The target is a NusG-like N-terminal domain-containing protein from Roseburia intestinalis.

Target sequence: MEQSLVWYPVQSNEERAYIVKNKWQLKKFNRIFGCEAFIYPALYVNFFGEFTPVDIKSISSYEKLGYKIIKL

Starting nanobody (VHH) binder, numbered sequentially along the chain: QVQLVESGGGLVQPGGSLRLSCAASGSLISEKNMGWYRQAPGKQRELVAHIIIVGSTGYADSVKGRFTISRDNAKNTVYLQMNSLKPEDTAVYYCNEFRYVFRSGRFGPLPNEESWGQGTQVTVSS

The two are predicted to dock like this:
Amino acid sequence: MEQSLVWYPVQSNEERAYIVKNKWQLKKFNRIFGCEAFIYPALYVNFFGEFTPVDIKSISSYEKLGYKIIKL
Amino acid sequence: QVQLVESGGGLVQPGGSLRLSCAASGSLISEKNMGWYRQAPGKQRELVAHIIIVGSTGYADSVKGRFTISRDNAKNTVYLQMNSLKPEDTAVYYCNEFRYVFRSGRFGPLPNEESWGQGTQVTVSS
């Protein structure tokens, strides 16, 4: 796993975060992205080609930073 | 087992264009995240473009606006259209599937280490 990947460009208004509240939304997230995520409830913040699961209470903070919040 | 065959490379002058192809067998690219990688001599392999399962694309800063990734699900083939080529684009180009894996509190892309093909050489020089 040590192969580093080049950071993807992030346009200021196209950063996205995905709301995953329950098992069904988690399955959908994993199918859409080919991910093996196991953490819910969480907000999955997409930044520089990675998904960071953060506390779902952080939605408004990421909206203020310009992220587009996606409901699954 | 996935097999990936890259083609379309060659020698081109600066400012030129090439279209790379990645023919896949043993799995359906419509069901995978796919990426184009490149490796110059003495450097690590780097991801330059990707297309996720639902069709959204992403690019490294160094190629954004010049390269376009696409796929043809019926032909099970991924493409990389490379325009405005520069000498720094010289590398062996590889395609591969990837998945997101958990590491250090986040999910990052991990290519399938068992499906790397031979790659296709792109050389940009006068």
């Amino acid at each position: 796993m040590e192969q580093s990947l080049v950071w993807y460009p992030v346009q200021s208004n196209e950063e996205r975060a995905y709301i995953v509240k329950n098992k069904w939304q988690l399955k959908k997230f994993n199918r859409i992205f080919g991910c093996e995520a196991f953490i819910y409830p969480a907000l999955y913040v997409n930044f520089f080609g990675e998904f960071t699961p953060v506390d779902i209470k952080s939605i408004s903070s990421y909206e203020k930073l310009g992220y587009k919040i996606i409901k699954l | 087992q996935v097999q990936l065959v890259e083609s379309g490379g060659g020698l081109v002058q600066p400012g030129g264009s090439l279209r790379l192809s990645c023919a896949a067998s043993g799995s359906l690219i419509s069901e995978k995240n796919m990426g184009w990688y490149r490796q110059a001599p003495g450097k690590q392999r780097e991801l330059v473009a990707h297309i996720i399962i639902v069709g959204s694309t992403g690019y490294a800063d160094s190629v954004k606006g010049r390269f376009t990734i696409s796929r043809d699900n019926a032909k099970n083939t991924v493409y990389l259209q490379m325009n405005s080529l520069k000498p720094e684009d010289t590398a062996v180009y590889y395609c591969n599937e990837f998945r997101y894996v958990f590491r250090s509190g986040r999910f990052g892309p991990l290519p399938n280490e068992e499906s790397w093909g031979q790659g296709t050489q792109v050389t940009v020089s006068s």

All structures and outcomes here reflect a model's prediction of the interface, not laboratory measurement.

## Variant 1

I53G removes a CDR2 side chain that rests against target Ile32, and R106Y replaces a CDR3 arginine that touches target Thr52 and forms a salt bridge with Glu50. The variant underperforms the starting design in silico, so the start remains the reference. No reliable binding pose emerges. Loss of the charge pair, the hydrophobic contact or both may be responsible.

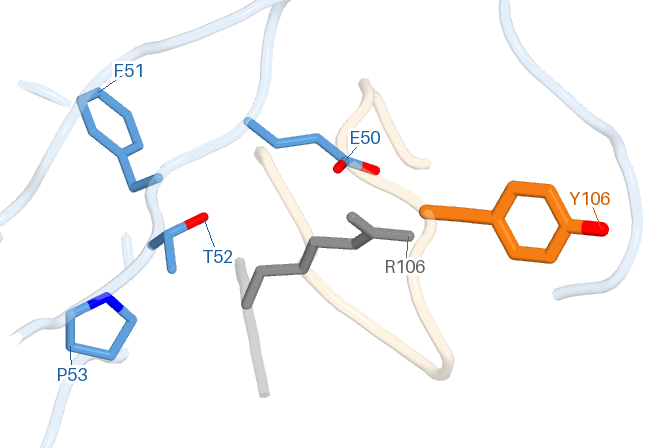
R106Y is shown with the old side chain in gray, the new one in orange and target Glu50, Phe51, Thr52 and Pro53 in blue. Throughout, dashed lines are the polar contacts of just the one model drawn; the text goes by what most predictions agree on, which may be fewer bonds.

## Variant 2

G108R and P109I alter adjacent CDR3 residues that only graze the target, Gly108 at Glu50 and Pro109 at Leu5, Gly49 and Glu50. Predicted affinity rises, and this variant becomes the reference.

Arg108 forms a salt bridge with target Glu50, while Ile109 lies against Gly49 and Glu50 and makes a backbone hydrogen bond to the latter. In the shifted pose, binder Tyr100 trades its hydrogen bond with target Gly34 for one to the Gly49 backbone, and binder Leu47 and His50 leave target Tyr8. Both charge pairing and the backbone amide freed by removing proline plausibly help.

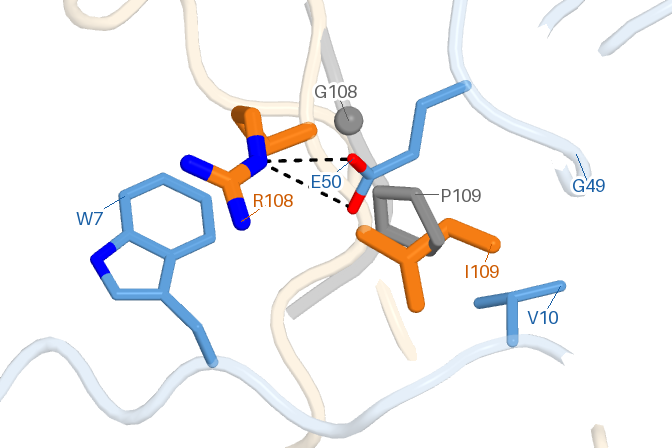
G108R and P109I are shown with target Trp7, Val10, Gly49 and Glu50.

## Variant 3

I53V shortens a residue that now brushes target Gly34, and F102R replaces a CDR3 ring lying against target Phe38, Ile39 and Pro53. Predicted affinity falls sharply, and neither substitution is kept. The binder cannot be placed with confidence. A charged arginine probably suits this nonpolar patch poorly, although its effect is not separated from that of Val53.

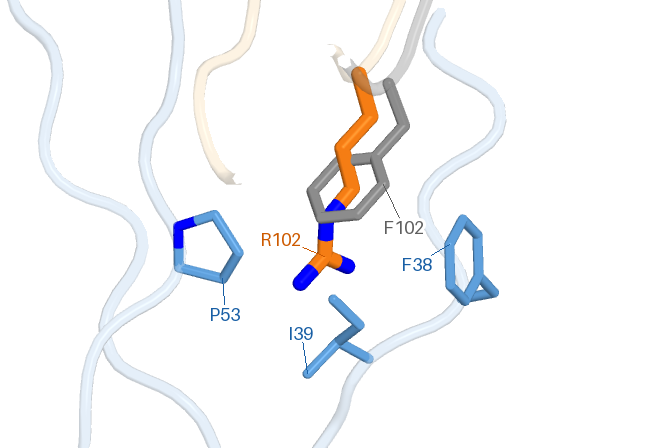
F102R is shown with target Phe38, Ile39 and Pro53.

## Variant 4

In CDR2, V54T changes a valine that touches target Ile32, and S56L changes a serine with no consistent partner. The variant outperforms the reference in silico and replaces it.

Thr54 keeps the Ile32 contact and adds a hydrogen bond to that residue's backbone, while Leu56 reaches target Phe33. Threonine offers a hydroxyl in a valine-like shape and leucine adds nonpolar surface, so both may improve the fit to this target helix.

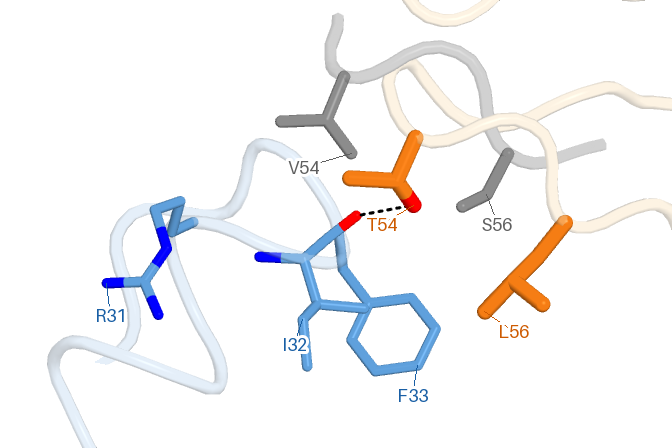
V54T and S56L appear beside target Arg31, Ile32 and Phe33.

## Variant 5

F107I replaces a CDR3 ring nestled among target Cys35, Ala37, Phe38, Tyr44 and Pro53, at a position whose backbone pairs with that of Phe51. I109Y enlarges the residue lying on target Gly49 and Glu50. The variant underperforms by a wide margin in silico, and the reference stands. Its pose is uncertain. Isoleucine may underfill the phenylalanine's site, and tyrosine may be too bulky at position 109.

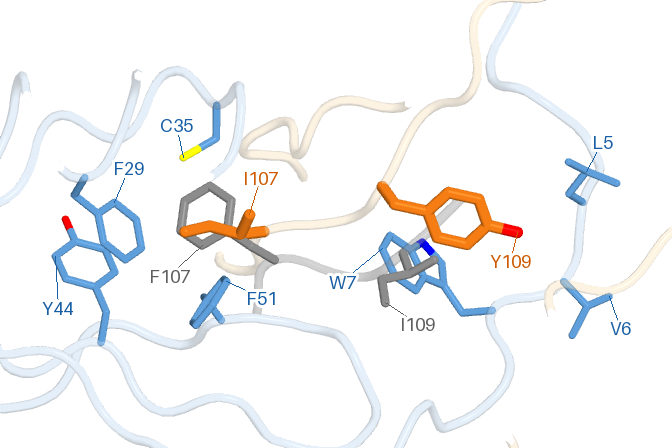
F107I and I109Y are drawn with target residues including Trp7, Cys35, Tyr44 and Phe51.

## Variant 6

I53F and L56Y put aromatic rings at positions touching target Gly34 and Phe33, respectively. Y100L removes a CDR3 ring that contacts target Cys35 and Phe51, from a residue hydrogen-bonded to the Gly49 backbone. Predicted affinity drops steeply, and the set is discarded. The model finds no convincing pose. Leucine lacks tyrosine's reach and hydroxyl, though crowding in CDR2 could also contribute.

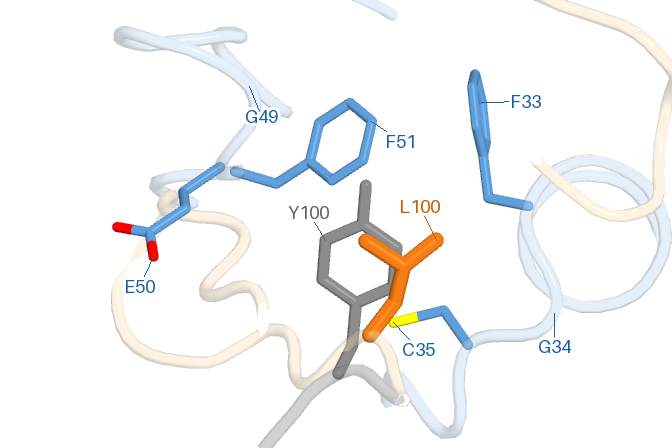
Y100L is shown with target Phe33 to Cys35 and Gly49 to Phe51.

## Variant 7

Y100N and F107V shrink two aromatic residues that both touch target Cys35, with Tyr100 also meeting Phe51 and Phe107 filling the site around Tyr44 and Pro53. In silico, the variant greatly underperforms the reference, which is retained. No dependable complex is predicted. The likely cause is lost nonpolar packing, which neither small side chain can supply as a ring does.

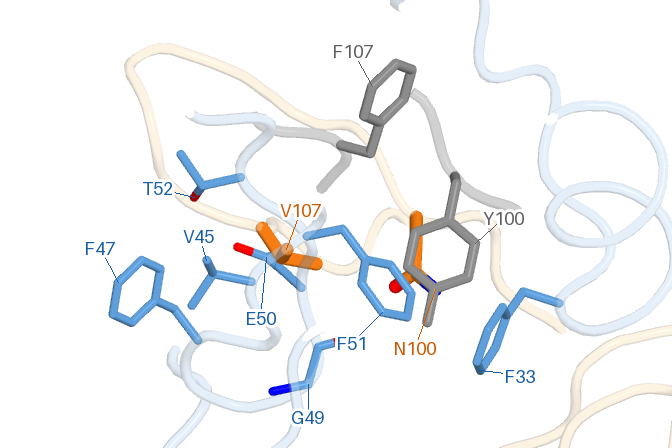
Y100N and F107V appear with target residues including Phe33, Gly49 and Phe51.

## Variant 8

Y59M changes a CDR2 residue that makes a backbone hydrogen bond to target Ser12, and V101T changes a CDR3 residue with no stable target contact. Predicted affinity rises, and both substitutions are carried forward.

The binder repositions, with Met59 making a backbone hydrogen bond to target Glu14 and Thr101 still unengaged. Binder His50 gains a hydrogen bond to target Asn13, and binder Leu56 and Phe107 reach Gln11 and Ile39, respectively, but Arg108 loses its salt bridge. The benefit may come from this overall adjustment more than from either new side chain's contacts.

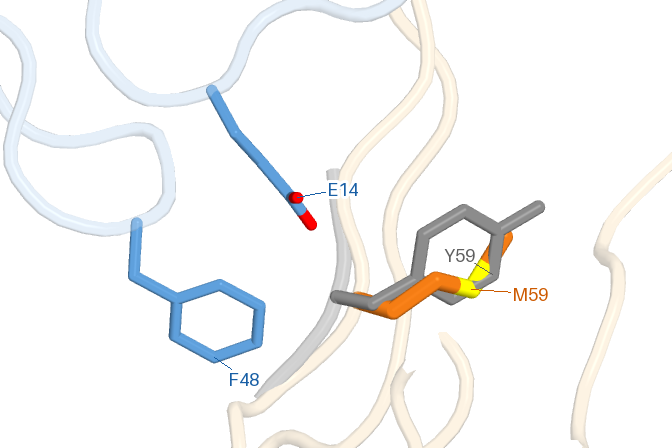
Y59M is shown with target Glu14 and Phe48.

## Variant 9

L56R puts a charge on a residue touching target Gln11, Ser12, Asn13 and Phe33. F107P replaces the ring in the site around target Tyr44, and R108Y replaces the arginine beside target Glu50. A large fall in predicted affinity leaves the reference unchanged. The binding mode is unresolved. Proline removes both the aromatic ring and an amide hydrogen available for pairing with target Phe51, making it a plausible but unisolated cause.

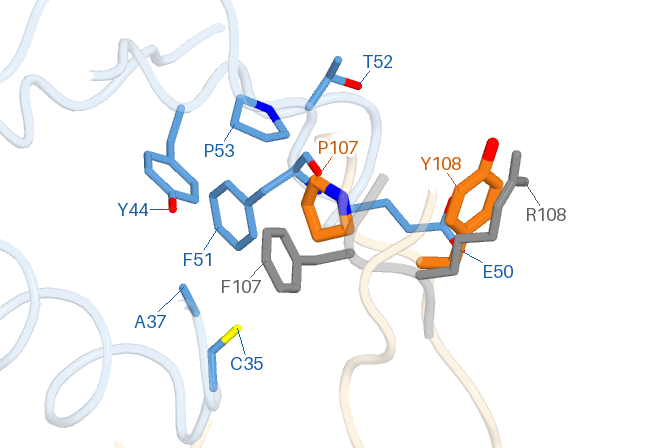
F107P and R108Y are drawn with target Cys35, Ala37, Tyr44 and Glu50 to Pro53.

## Variant 10

I53L reshapes a residue in marginal contact with target Gly34, while S104D and L110E add negative charges at CDR3 positions with no persistent partner. The variant outperforms in silico and becomes the reference.

Leu53 only skims target Arg31 to Gly34, and neither acidic residue engages steadily, although binder Tyr100 gains contact with target Phe33. These small differences do not clearly explain the gain; an effect on loop shape or overall charge is possible.

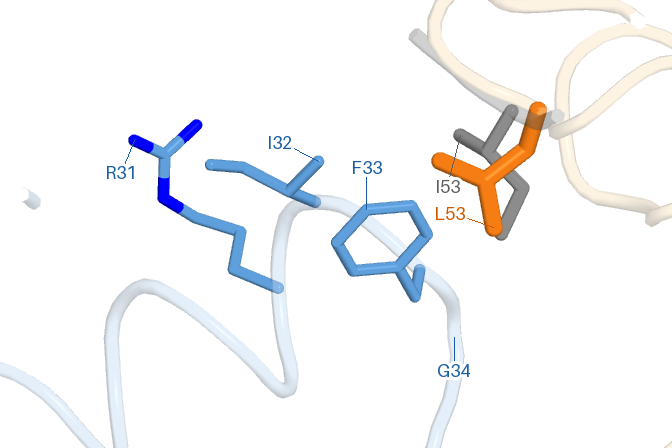
I53L appears beside target Arg31, Ile32, Phe33 and Gly34.

## Variant 11

H50R, L53Q and M59L all fall in CDR2. In the reference, His50 rests on target Phe48 and Gly49, Leu53 skims the target helix, and Met59 makes a backbone hydrogen bond to target Asn13. Predicted affinity falls heavily, so none is retained.

The pose moves: Arg50 contacts target Val10 and Phe33 and bonds to the Phe33 backbone, Leu59 meets target Trp7, and Gln53 has no steady partner. Binder Asn33 switches its hydrogen bond from target Phe33 to Gly34, binder Leu47 leaves Phe48 for Val10 and Gln11, and binder Thr54 loses its bond to Ile32. The new contacts apparently fail to compensate for those displaced.

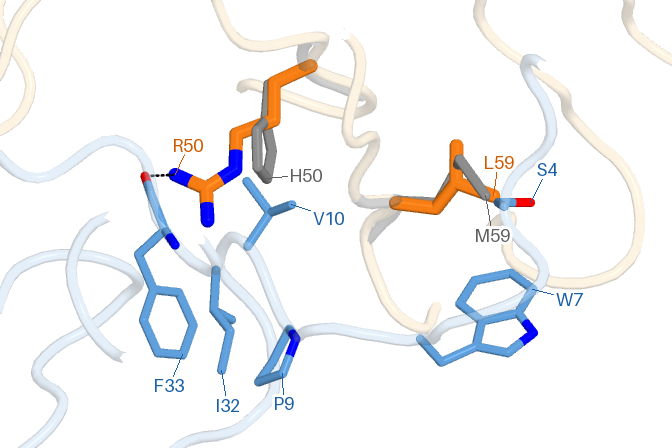
H50R and M59L are shown with target residues including Trp7, Val10, Ile32 and Phe33.

## Variant 12

L53T alters the light contact with the target helix, M59Y restores tyrosine at the position bonded to target Asn13, and R106F replaces an arginine that now touches and hydrogen-bonds to target Thr52. The variant underperforms severely in silico and is set aside. It has no well-defined pose. Phenylalanine cannot make side-chain hydrogen bonds, which may matter here, but the CDR2 substitutions could share responsibility.

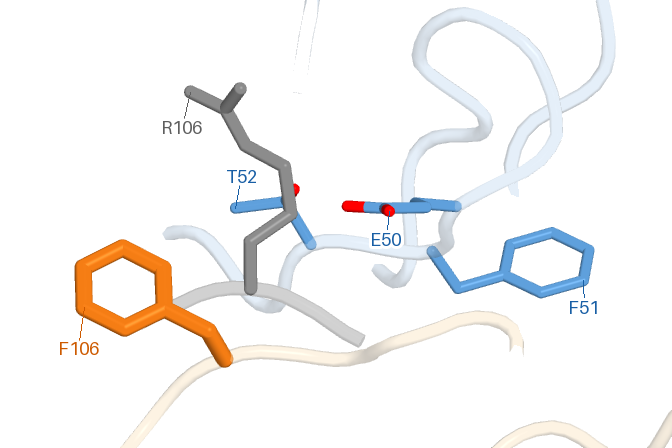
R106F is drawn with target Glu50, Phe51 and Thr52.

## Variant 13

T57S trims a residue that grazes target Gln11 to Asn13, and M59E adds charge at the position bonded to Asn13. Y100A removes the ring spanning target Phe33, Cys35, Gly49 and Phe51. Predicted affinity falls far below that of the reference, which stays. The model cannot settle on a placement. Alanine probably leaves a gap between the target's helix and strand, although the other substitutions may add to the loss.

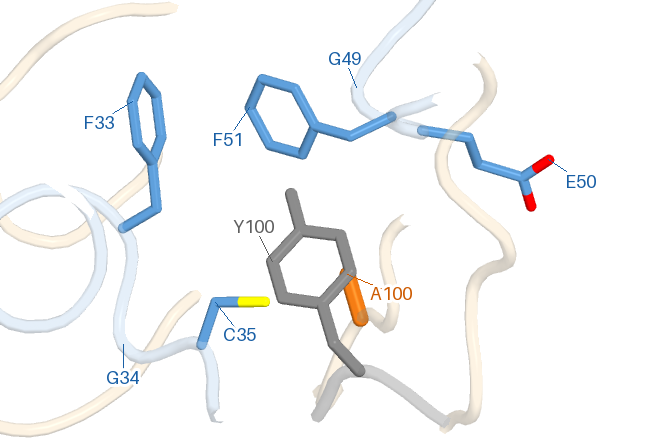
Y100A appears with target Phe33 to Cys35 and Gly49 to Phe51.

## Variant 14

Y100H puts a smaller, more polar ring in that same site between target Phe33 and Phe51, and I109V shortens the side chain over target Gly49 and Glu50. The variant strongly underperforms in silico and is not adopted.

In a shifted pose, His100 retains target Cys35, Phe51 and the hydrogen bond to Gly49, while Val109 retains its Glu50 interactions. Neither packs against Gly49, however, and target Phe33 loses contact with binder positions 100 and 56. Binder Phe102 gains target Pro53. The result suggests that preserving hydrogen bonds is insufficient when the surrounding packing thins.

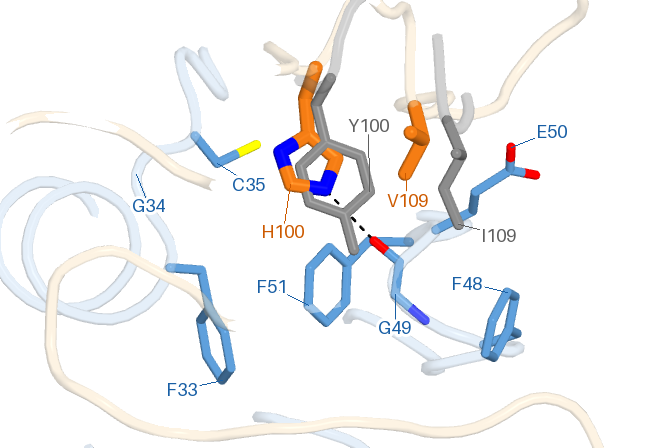
Y100H and I109V are shown with target Phe33 to Cys35 and Phe48 to Phe51.

## Variant 15

L56I changes the branching of the residue on target Phe33, F102R replaces the ring on target Phe38 and Ile39, and R106M removes the arginine bonded to target Thr52. Predicted affinity drops sharply, and the reference holds. No trustworthy pose is available. As in variant 3, arginine at the nonpolar patch is a reasonable suspect, but again it does not act alone.

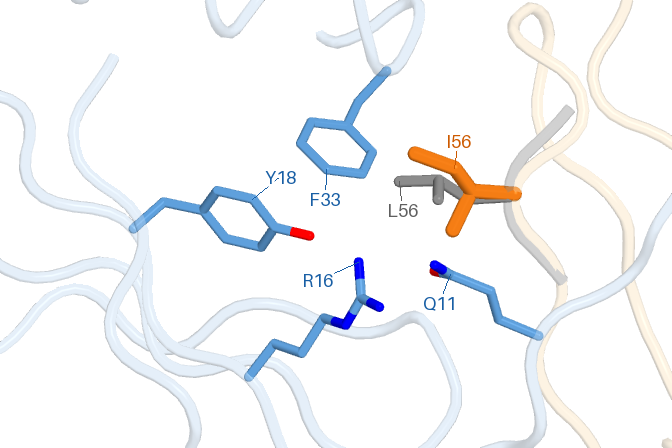
L56I is drawn with target Gln11, Arg16, Tyr18 and Phe33.

## Variant 16

M59Y and I109P restore two starting residues. Met59 makes a backbone hydrogen bond to target Asn13, and Ile109 makes one to target Glu50 while covering Gly49 and Glu50. The double reversion underperforms greatly in silico and is dropped.

Both bonds disappear as the binder shifts. Tyr59 merely brushes target Tyr8, Pro109 touches only target Gly49, and binder Leu47 and His50 lose target Phe48. Proline's inability to donate a backbone hydrogen bond offers one explanation, consistent with variant 2, though Tyr59 may also disturb the pose.

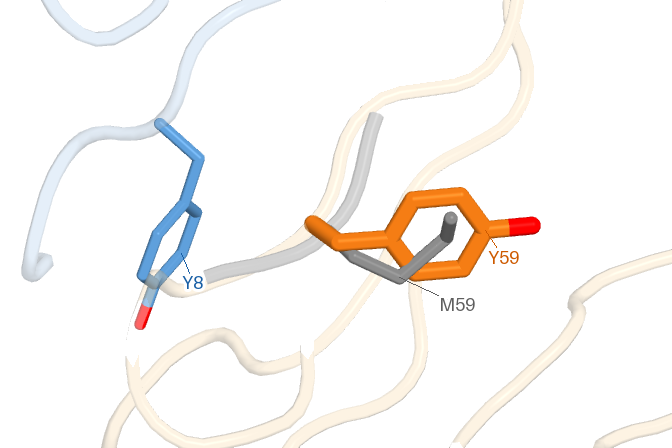
M59Y is shown with target Tyr8.

## Variant 17

F102Y adds a hydroxyl to the ring on target Phe38 and Ile39, and R106E reverses the charge beside target Thr52. R108A removes an arginine whose salt bridge to target Glu50 is present again in this reference. Predicted affinity falls steeply, and the reference is kept. No pose is assigned with confidence. Losing both arginines and adding a carboxylate probably disfavors approach to Glu50, and the hydroxyl may suit the nonpolar patch poorly.

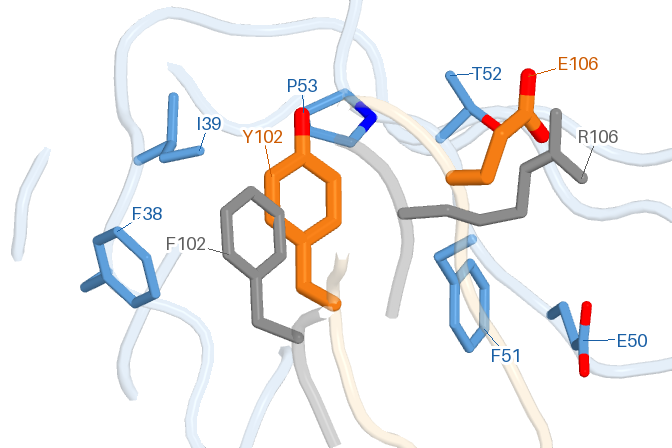
F102Y and R106E appear with target Phe38, Ile39 and Glu50 to Pro53.

## Final design and target preferences

The best design is variant 10, which carries I53L, V54T, S56L, Y59M, V101T, S104D, G108R, P109I and L110E. It far outperforms the start in silico, and its interface is predicted with confidence.

Final sequence: QVQLVESGGGLVQPGGSLRLSCAASGSLISEKNMGWYRQAPGKQRELVAHIILTGLTGMADSVKGRFTISRDNAKNTVYLQMNSLKPEDTAVYYCNEFRYTFRDGRFRIEPNEESWGQGTQVTVSS

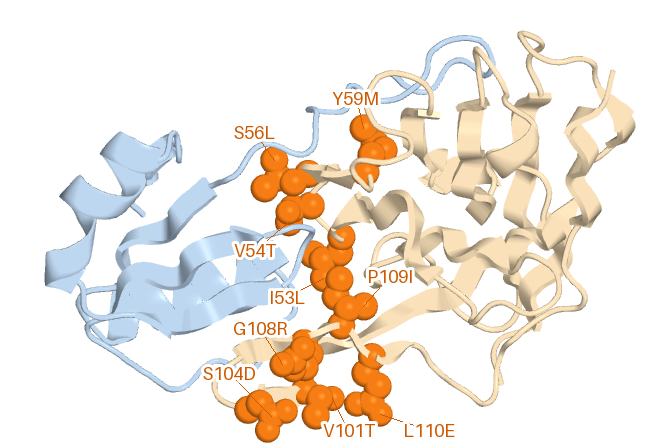
The final complex shows the target in pale blue and the binder in pale orange, with side chains that differ from the start as orange spheres.

The predictions favor an aromatic core in the binder's CDR3. Tyr100 spans target Phe33, Cys35, Gly49 and Phe51, Phe102 covers target Phe38 and Ile39, and Phe107 fills the site around target Tyr44 and Pro53. Along the target strand, they favor backbone hydrogen bonds from binder Phe107 and Ile109, with Arg106 bonded to target Thr52 and Arg108 paired with Glu50.

At the target helix, the preferred binder has nonpolar Ile52 and Leu56 against Phe33, and small polar Asn33 and Thr54 bonded to the target backbone. Binder Leu47, His50 and Ala60 gather around target Phe48, and Met59 makes a backbone hydrogen bond to target Asn13. Acidic residues are tolerated at binder positions 104 and 110, which make no steady contact.

Because every variant combines substitutions, these individual preferences remain inferences. Overall, the predictions disfavor binders that shrink the rings at 100 or 107, put charge at 102, replace the arginines at 106 or 108, or place proline at 107 or 109, where the backbone bonds to the target.